Mutating a minibinder against a Zn-ribbon OB-fold protein

A tryptophan sits on an exposed strand of the target, a Zn-ribbon domain-containing OB-fold protein from Sphingomonadaceae, offering a backbone to pair with and a broad ring to lean on. The starting design, a 64-residue minibinder, lays its second strand along this strand and rests its second helix on the surface alongside. All structures and binding effects here are computed, not measured, and may be mistaken.

Target sequence: MIEASPKDLDAPYWAALEQGRLNLPTCKNCGVWHWPPVSRCAECDSWGLDWHDIPLEGEIFSWTRTWHPFGGTEGLEKPFVTVVVAIPAAGNRRLMGLLEGVADTAPVPIGAAVKGRVSHTRYGETEIPTILWHLAARDGDAQ

Starting binder sequence: MKRRLTITIRRIEENPEVDRKMKELQRLIRKGEREGRFNYDEIQELLEEMLELGRLEIEIRVEN

Here is the predicted structure of the unmutated complex.
């Protein structure tokens, strides 16, 4: 487990990812969700965060598909899709990640339900925990 | 052959903050074309900001 320091407000997020879990914070006083985390709540001026275990589930808010090797992405196959995923269980805060399982030119439906799994992605010389999202089948539908 | 960066953006909803950032993106692209080199770090940062603000579909291609 990576221990958080006062300067590493997001340490619980990273520690949970190393264990395959998603942790996101609320203000300890008023319960508002924050992402990225802040030390002082913008809504009520209180200090302190509570961290919660959140399902790796969401809805696609935005996406980009790139054939360009932006810095650090040289090891990713092109094209790759980056998604912004809104997390309903965490006040619709949004997380960035990669979308897997789509063909190079296939449409990426904004609003589509996704499920995530934690993997490790090599960015340059560094391997970090990342969320890989995939399109989810609807519960109860046989397609 | 000159380096060419093509960014195709489809907006799902109107958003004035996204519109302002699209104008800035256009300036960065035009500058890169004039100078023969792009500031990819700045472009990437701006695109990420836009993705967080609006419901966008973006495709990014580079041709040499």
């Amino acid at each position: 487990m990576i221990e958080a320091s006062p300067k590493d407000l997001d340490a619980p997020y990273w520690a949970a990812l190393e264990q395959g879990r998603l942790n996101l914070p609320t203000c300890k006083n008023c319960g508002v969700w924050h992402w990225p985390p802040v030390s002082r709540c913008a809504e009520c001026d209180s200090w302190g965060l509570d961290w919660h275990d959140i399902p790796l589930e969401g809805e696609i808010f935005s996406w980009t598909r790139t054939w360009h090797p932006f810095g650090g992405t040289e090891g990713l196959e092109k094209p790759f899709v980056t998604v912004v995923v809104a997390i309903p269980a965490a006040g619709n805060r949004r997380l960035m990640g990669l979308l897997e399982g789509v063909a190079d030119t296939a449409p990426v439906p904004i609003g589509a339900a996704v499920k995530g799994r934690v993997s490790h992605t090599r960015y340059g010389e560094t391997e970090i925990p990342t969320i890989l999202w995939h399109l989810a089948a609807r519960d109860g539908d046989a397609q | 052959m000159k380096r060419r960066l093509t960014i195709t953006i489809r907006r799902i909803e109107e958003n004035p903050e996204v519109d302002r950032k699209m104008k800035e993106l256009q300036r960065l692209i035009r500058k890169g074309e004039r100078e023969g080199r792009f500031n990819y770090d700045e472009i990437q940062e701006l695109l990420e900001e836009m993705l967080e603000l609006g419901r966008l579909e973006i495709e990014i291609r580079v041709e040499n």

Each trial mutates the parent sequence, meaning the best binder so far, and is compared with it.

Trial 1 changes Leu56 to Asp at the start of the second strand, where the leucine hydrogen-bonds through the backbone with target Ser62 and Trp63. The mutation is predicted to destabilize the complex severely. No reliable pose emerges, so we can only infer that a short, charged side chain is a poor substitute for leucine here.

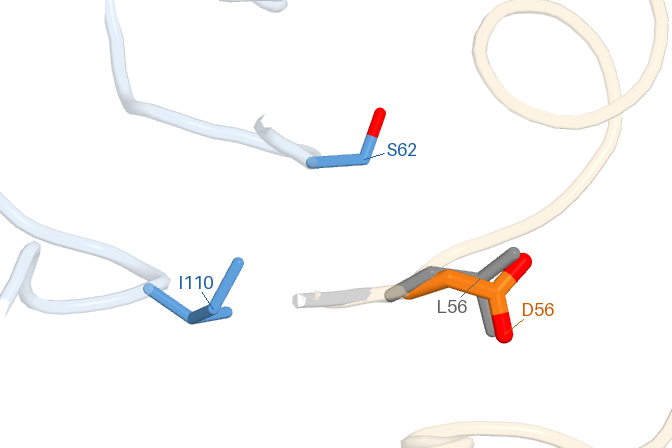
Leu56 to Asp, with the old side chain in gray, the new one in orange, and target Ser62 and Ile110 in blue. Only one of the repeated predictions is pictured each time, with dashes for its possible hydrogen bonds; a bond that most other predictions lack is treated as absent in the text.

Trial 2 changes the same Leu56 to Phe, again at the backbone pairing with target Trp63. This scores far below the parent sequence, and the binder's placement is uncertain. Hydrophobicity alone is apparently not enough, perhaps because a rigid ring needs more room than leucine.

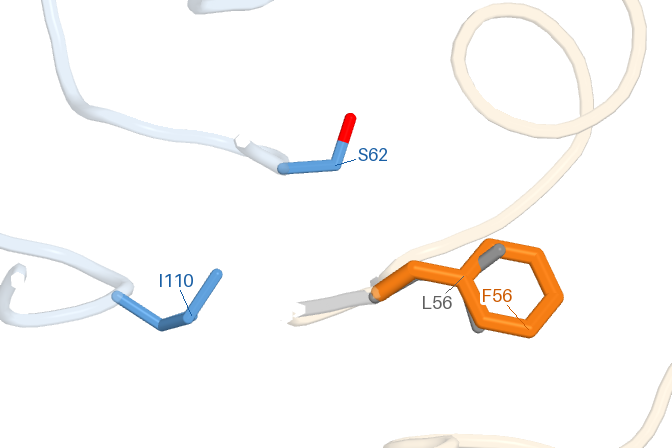
Leu56 to Phe, beside target Ser62 and Ile110.

Trial 3 changes Glu52 to Met in the second helix, where the glutamate has a backbone hydrogen bond with target Arg94. The mutant comes out ahead in the prediction and becomes the parent sequence. Met52 keeps that bond and settles against target Val84, Arg94 and Met96, although binder Gly54 and Leu56 lose their bonds to target Ser62. A flexible, nonpolar side chain probably suits this largely greasy patch.

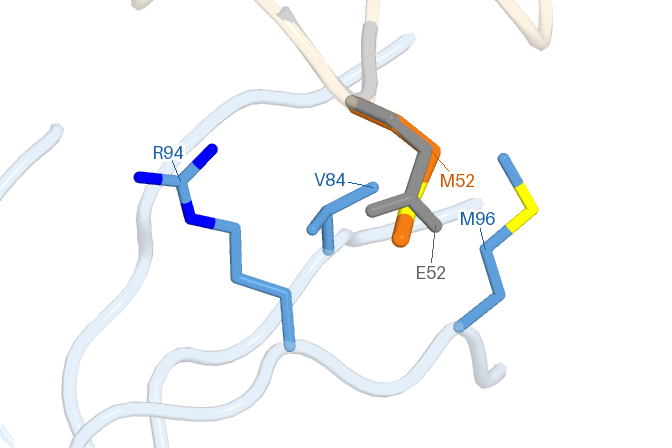
Glu52 to Met, with target Val84, Arg94 and Met96.

Trial 4 changes Arg10 to Pro at a first-strand position with no lasting target contact. The score is essentially unchanged, so the parent sequence stays. Proline makes no contact either, and binder Ile12 slips off target Ile110 at no evident cost.

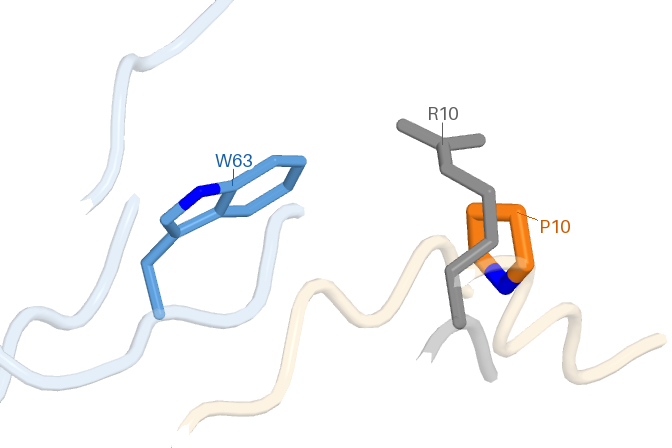
Arg10 to Pro, shown with target Trp63.

Trial 5 changes Arg55 to Trp in the loop between the second helix and second strand, where the arginine lies against target Phe61. This is predicted to be very harmful. The model yields no trustworthy arrangement, but the bulky indole may be hard to fit into this turn.

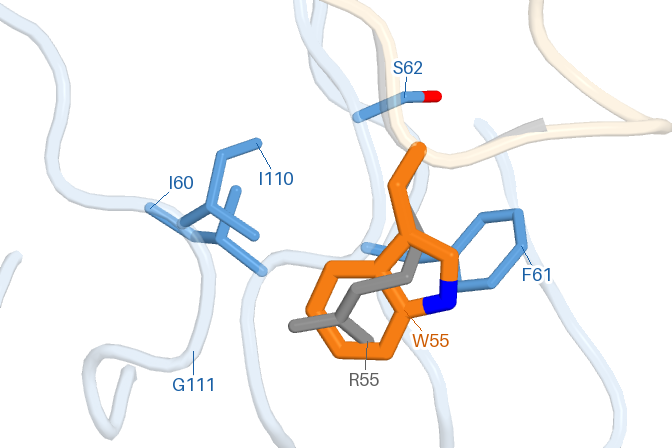
Arg55 to Trp, near target Phe61, Ser62 and Ile110.

Trial 6 combines Met52 to Val with Leu56 to Phe. The methionine covers target Val84, Arg94 and Met96, while the leucine pairs with target Trp63. The double mutant falls far behind in the prediction and has no dependable pose. Phe56 alone behaves similarly, so this says little about Val52.

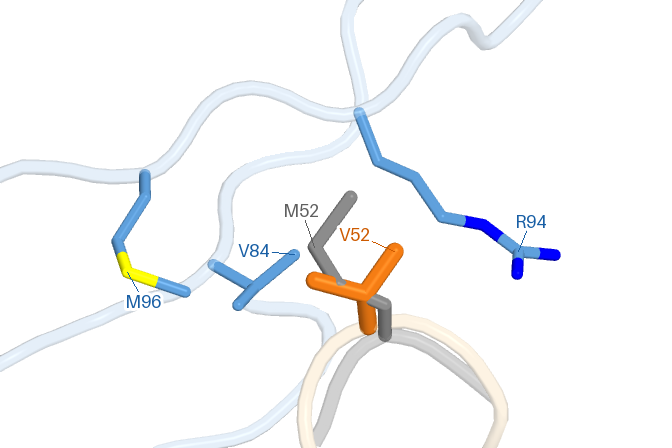
Met52 to Val, facing target Val84, Arg94 and Met96.

Trial 7 pairs Arg10 to Leu with Arg55 to Ala. Of these arginines, only Arg55 steadily touches the target, at Phe61. The pair is greatly inferior by the score. Ala55 still reaches that ring and Leu10 stays clear of the target, while binder Glu59 gains target Trp67 and binder Leu5 loses target His68. These small shifts do not explain the drop, and neither mutation can be singled out.

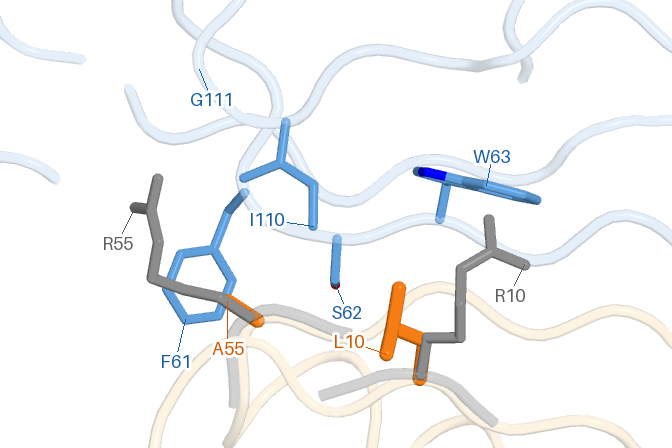
Arg55 to Ala and Arg10 to Leu, with target Phe61, Trp63 and Ile110.

Trial 8 changes Ile60 to Val in the second strand. The isoleucine pairs its backbone with target Arg65 and Trp67 and touches target Thr66 and Phe70. The mutation is predicted to stabilize the complex and is carried forward. Valine has the same partners, so the contacts leave the gain unexplained, though the smaller side chain may fit more comfortably.

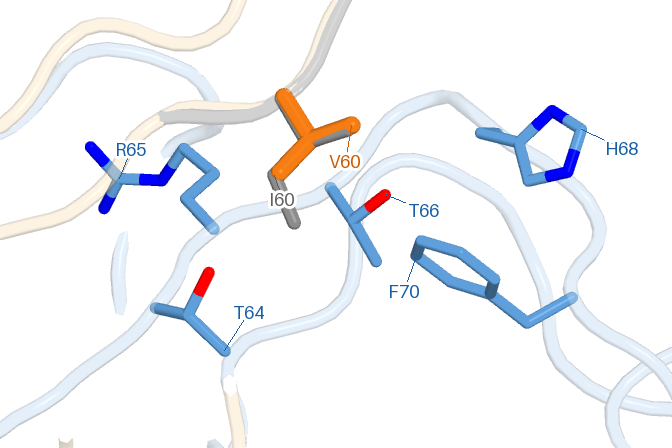
Ile60 to Val, among target Arg65, Thr66 and Phe70.

Trial 9 changes Gln44 to Trp and Leu47 to Ile in the second helix. The glutamine rests on target Phe70, which the leucine only grazes. Together they score above the parent sequence, and both are kept. Trp44 spans target Thr64, Thr66 and Phe70, and Ile47 meets target Thr64. Fuller coverage of this face of the target strand likely helps, although the credit cannot be divided.

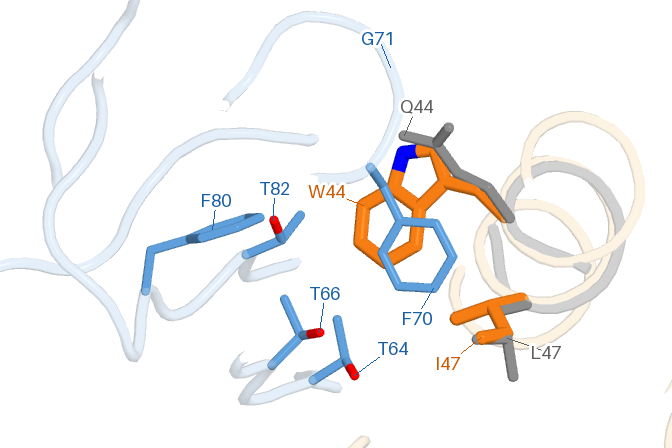
Gln44 to Trp and Leu47 to Ile, with target Thr64, Thr66 and Phe70.

Trial 10 changes Glu45 to Ser, a second-helix position without a steady target partner. It is predicted to be harmless but brings no gain and is not kept. Serine also stays out of the interface, which probably accounts for the tie.

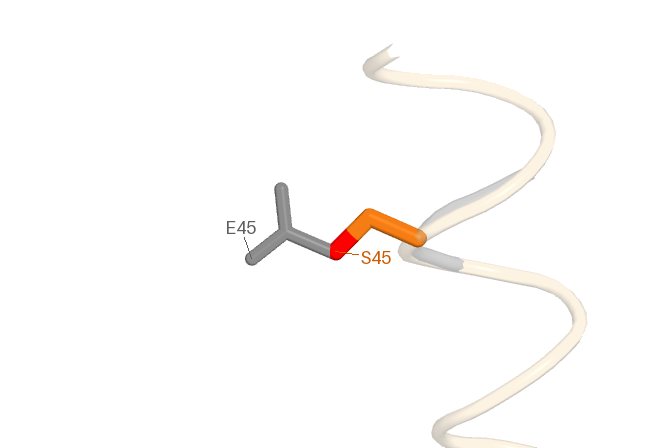
Glu45 to Ser, with no target residue near enough to draw.

Trial 11 changes Leu56 to Val, opposite its backbone partner, target Trp63. The mutant scores level with the parent sequence, which is retained. The pairing survives, and binder Leu51 picks up target Met96. Set beside Asp and Phe, valine suggests that this position accepts modest aliphatic side chains.

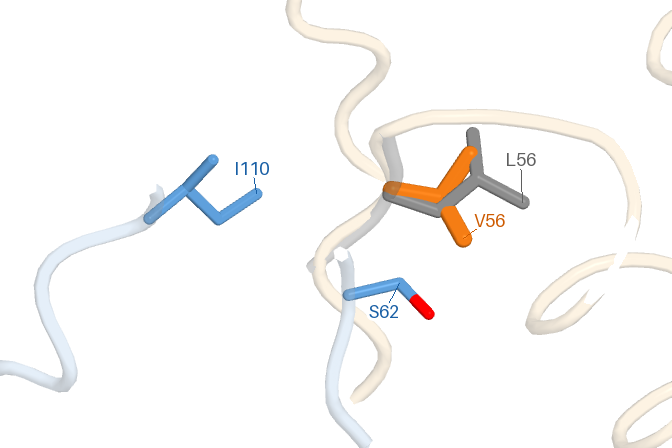
Leu56 to Val, near target Ser62 and Ile110.

Trial 12 changes Glu57 to Ile and Ile58 to Trp in the second strand. Glu57 touches target Trp63 and Ile110. Ile58 pairs with the backbone of target Trp63 and Arg65, and both bonds to and leans on target Thr64. The combination is predicted to destabilize the complex greatly. Ile57 keeps only Ile110, Trp58 merely brushes Trp63, and binder Ile12, Ile47 and Val60 lose contacts too. The large ring may pry the strands apart, but its effect is not isolated.

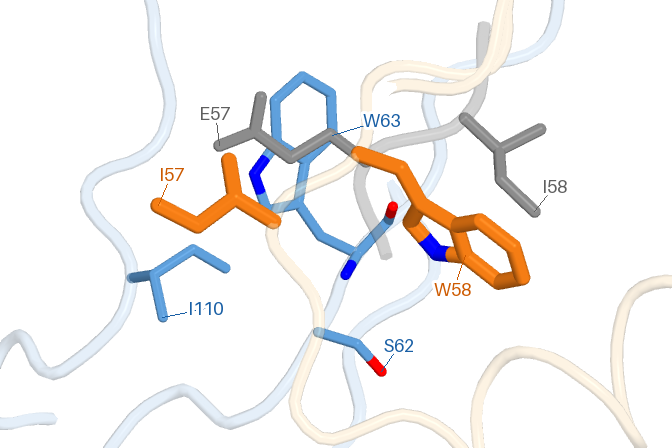
Ile58 to Trp and Glu57 to Ile, with the old binder laid onto the new pose beside target Ser62, Trp63 and Ile110.

Trial 13 joins Thr8 to Glu with Leu56 to Val. The threonine, on the first strand, has no stable target contact, and the leucine pairs with target Trp63. The prediction is a near tie, and neither mutation is adopted. Val56 holds the pairing, Glu8 remains outside the interface, and binder Glu59 adds packing against target Arg65. Both substitutions appear tolerated.

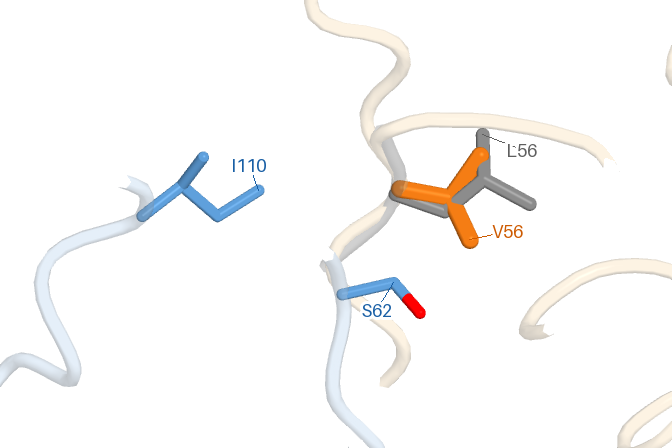
Leu56 to Val, shown with target Ser62 and Ile110.

Trial 14 changes Trp44 to Ile and Arg61 to Phe. The tryptophan covers target Thr64, Thr66 and Phe70, and the second-strand arginine lies on target Trp67. The result is inferior by the score. Phe61 retains Trp67, but Ile44 reaches only Phe70, and binder Ile43 and Ile47 lose target Phe70 and Thr64, respectively. Thinner helix packing is a plausible cause, though Phe61 may contribute.

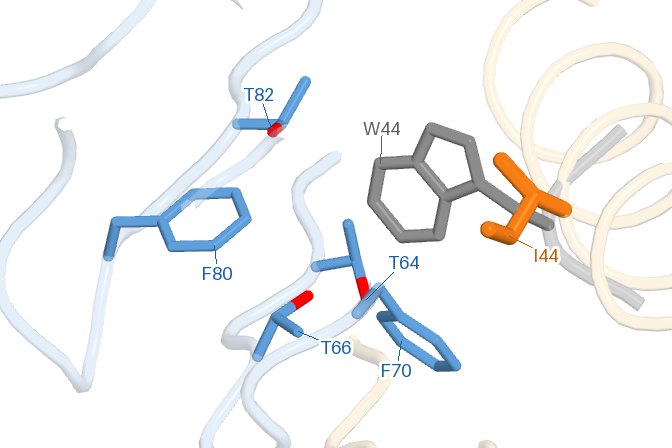
Trp44 to Ile, with target Thr64, Thr66 and Phe70.

Trial 15 changes Leu56 to Lys and Val62 to Lys at opposite ends of the second strand, where they meet target Trp63 and His68, respectively. This scores far below the parent sequence. Both contacts persist and binder Glu59 gains target Trp67, so the contacts offer no explanation. One possibility is the cost of partly shielding new charges from water.

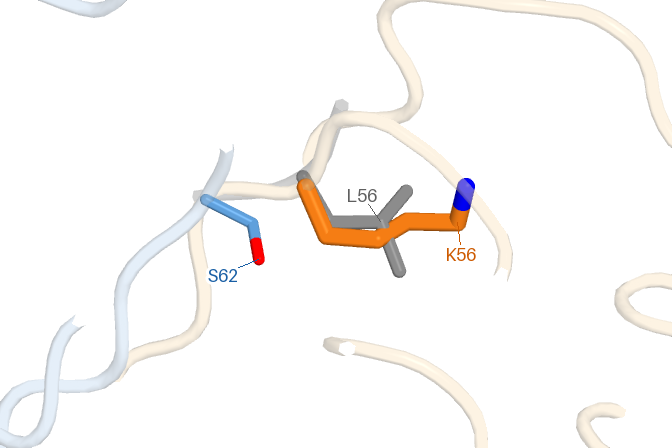
Leu56 to Lys, beside target Ser62.

Trial 16 changes Glu59 to Asp and Val60 to Trp. Glu59 touches target Trp63 and forms a salt bridge with target Arg65, while Val60 pairs with the target strand and contacts its Thr66 and Phe70. The pair is predicted to be harmful. Asp59 trades its contacts for a hydrogen bond to target Trp67, and Trp60 keeps valine's contacts and adds a bond to Thr66. Binder Trp44 gains target Thr82, but binder Ile43 loses Phe70. The missing salt bridge or crowding by the new ring could outweigh the added bonds.

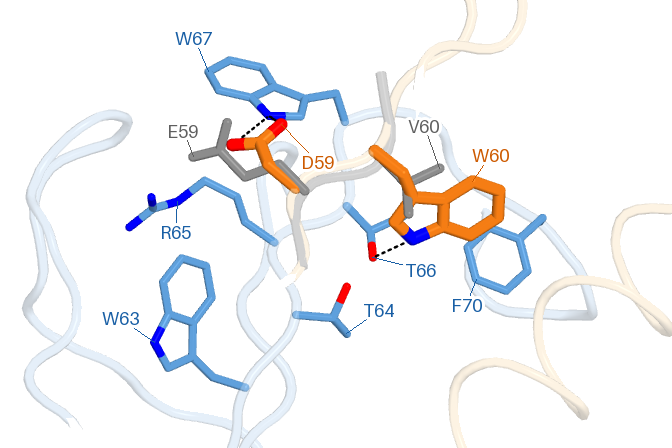
Val60 to Trp and Glu59 to Asp, with target Arg65, Thr66, Trp67 and Phe70.

Trial 17 changes Thr6 to Val on the first strand, where threonine makes no sustained target contact. The mutant comes out neither ahead nor behind in the prediction and is set aside. Valine likewise has no target partner, presumably the reason it matters so little.

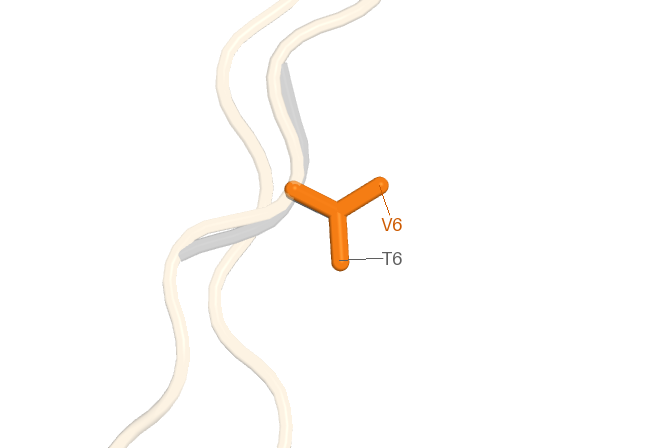
Thr6 to Val, with no target residue within drawing range.

Trial 18 changes Met52 to Glu, restoring the starting residue where methionine covers target Val84, Arg94 and Met96. The reversal scores below the parent sequence. Glutamate now touches Val84 and Met96 and keeps the backbone bond, but no longer packs against Arg94. Reaching this patch seems to count for less than meeting it with a nonpolar side chain.

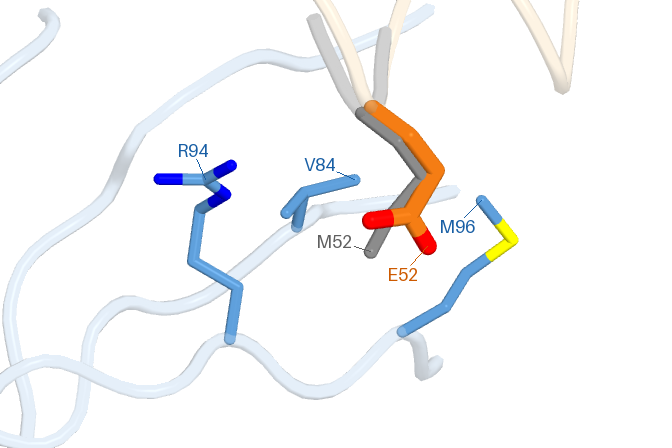
Met52 to Glu, with target Val84, Arg94 and Met96.

Trial 19 changes Leu51 to Tyr in the second helix. The leucine sits against target Ser62, Trp63 and Thr64, with a backbone hydrogen bond to Ser62. The mutant comes out far behind in the prediction. Tyrosine keeps those contacts and adds target Thr82, Val84 and Met96, including a hydrogen bond to Thr82. However, target Thr64 loses its packing with binder Ile47 and its bond with binder Ile58. The larger ring probably disturbs its neighbors, so extra contacts need not mean a better fit.

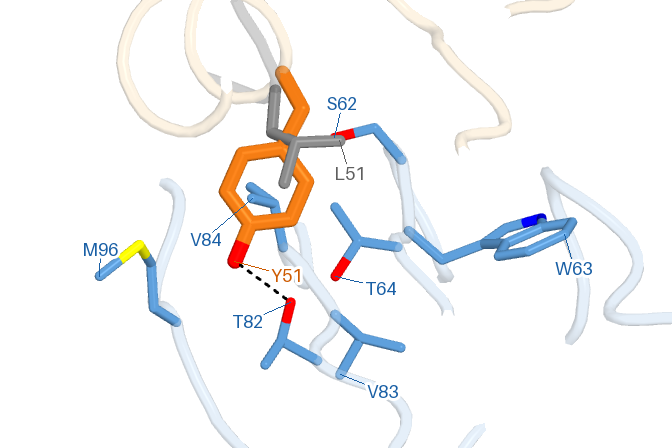
Leu51 to Tyr, among target Ser62, Thr64, Thr82, Val84 and Met96.

The best design overall carries Gln44 to Trp, Leu47 to Ile, Glu52 to Met and Ile60 to Val. It scores far above the start, and its interface is predicted with confidence.

Final binder sequence: MKRRLTITIRRIEENPEVDRKMKELQRLIRKGEREGRFNYDEIWELIEEMLMLGRLEIEVRVEN

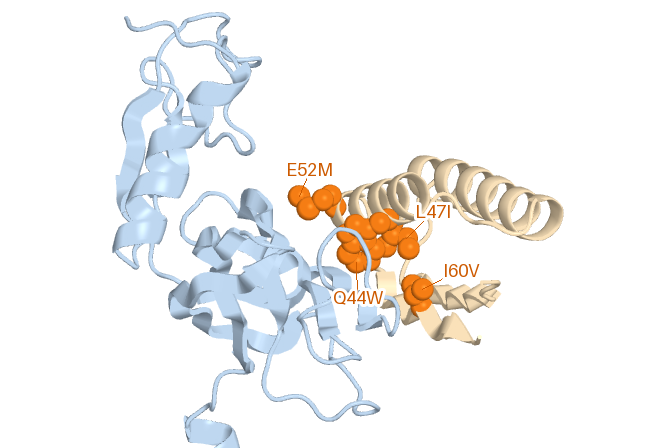
The whole final complex, with the target in pale blue, the binder in pale orange, and side chains that differ from the start as orange spheres.

Against this target, the predictions favor a binder strand whose positions 56, 58 and 60 pair with the backbone of target Trp63, Arg65 and Trp67. These positions do best with compact aliphatic side chains: Leu or Val at 56, Ile at 58 and Val at 60. On the binder helix, the predictions favor Leu51, a nonpolar Met52 over target Val84, Arg94 and Met96, and Trp44 together with Ile47 over the surface formed by target Thr64, Thr66 and Phe70. Binder Arg55 on target Phe61 and the salt bridge from binder Glu59 to target Arg65 also look worth preserving, while the mutations tried at binder positions 6, 8, 10 and 45 offer no gain.

The predictions disfavor aromatic replacements at binder positions 51, 55 and 56, and acidic ones at 52 and 56. Tryptophan at 58 or 60 and lysine at 56 or 62 are also suspect, though seen only in double mutants. Added bulk appears welcome at binder position 44, but not where it could crowd the paired strands.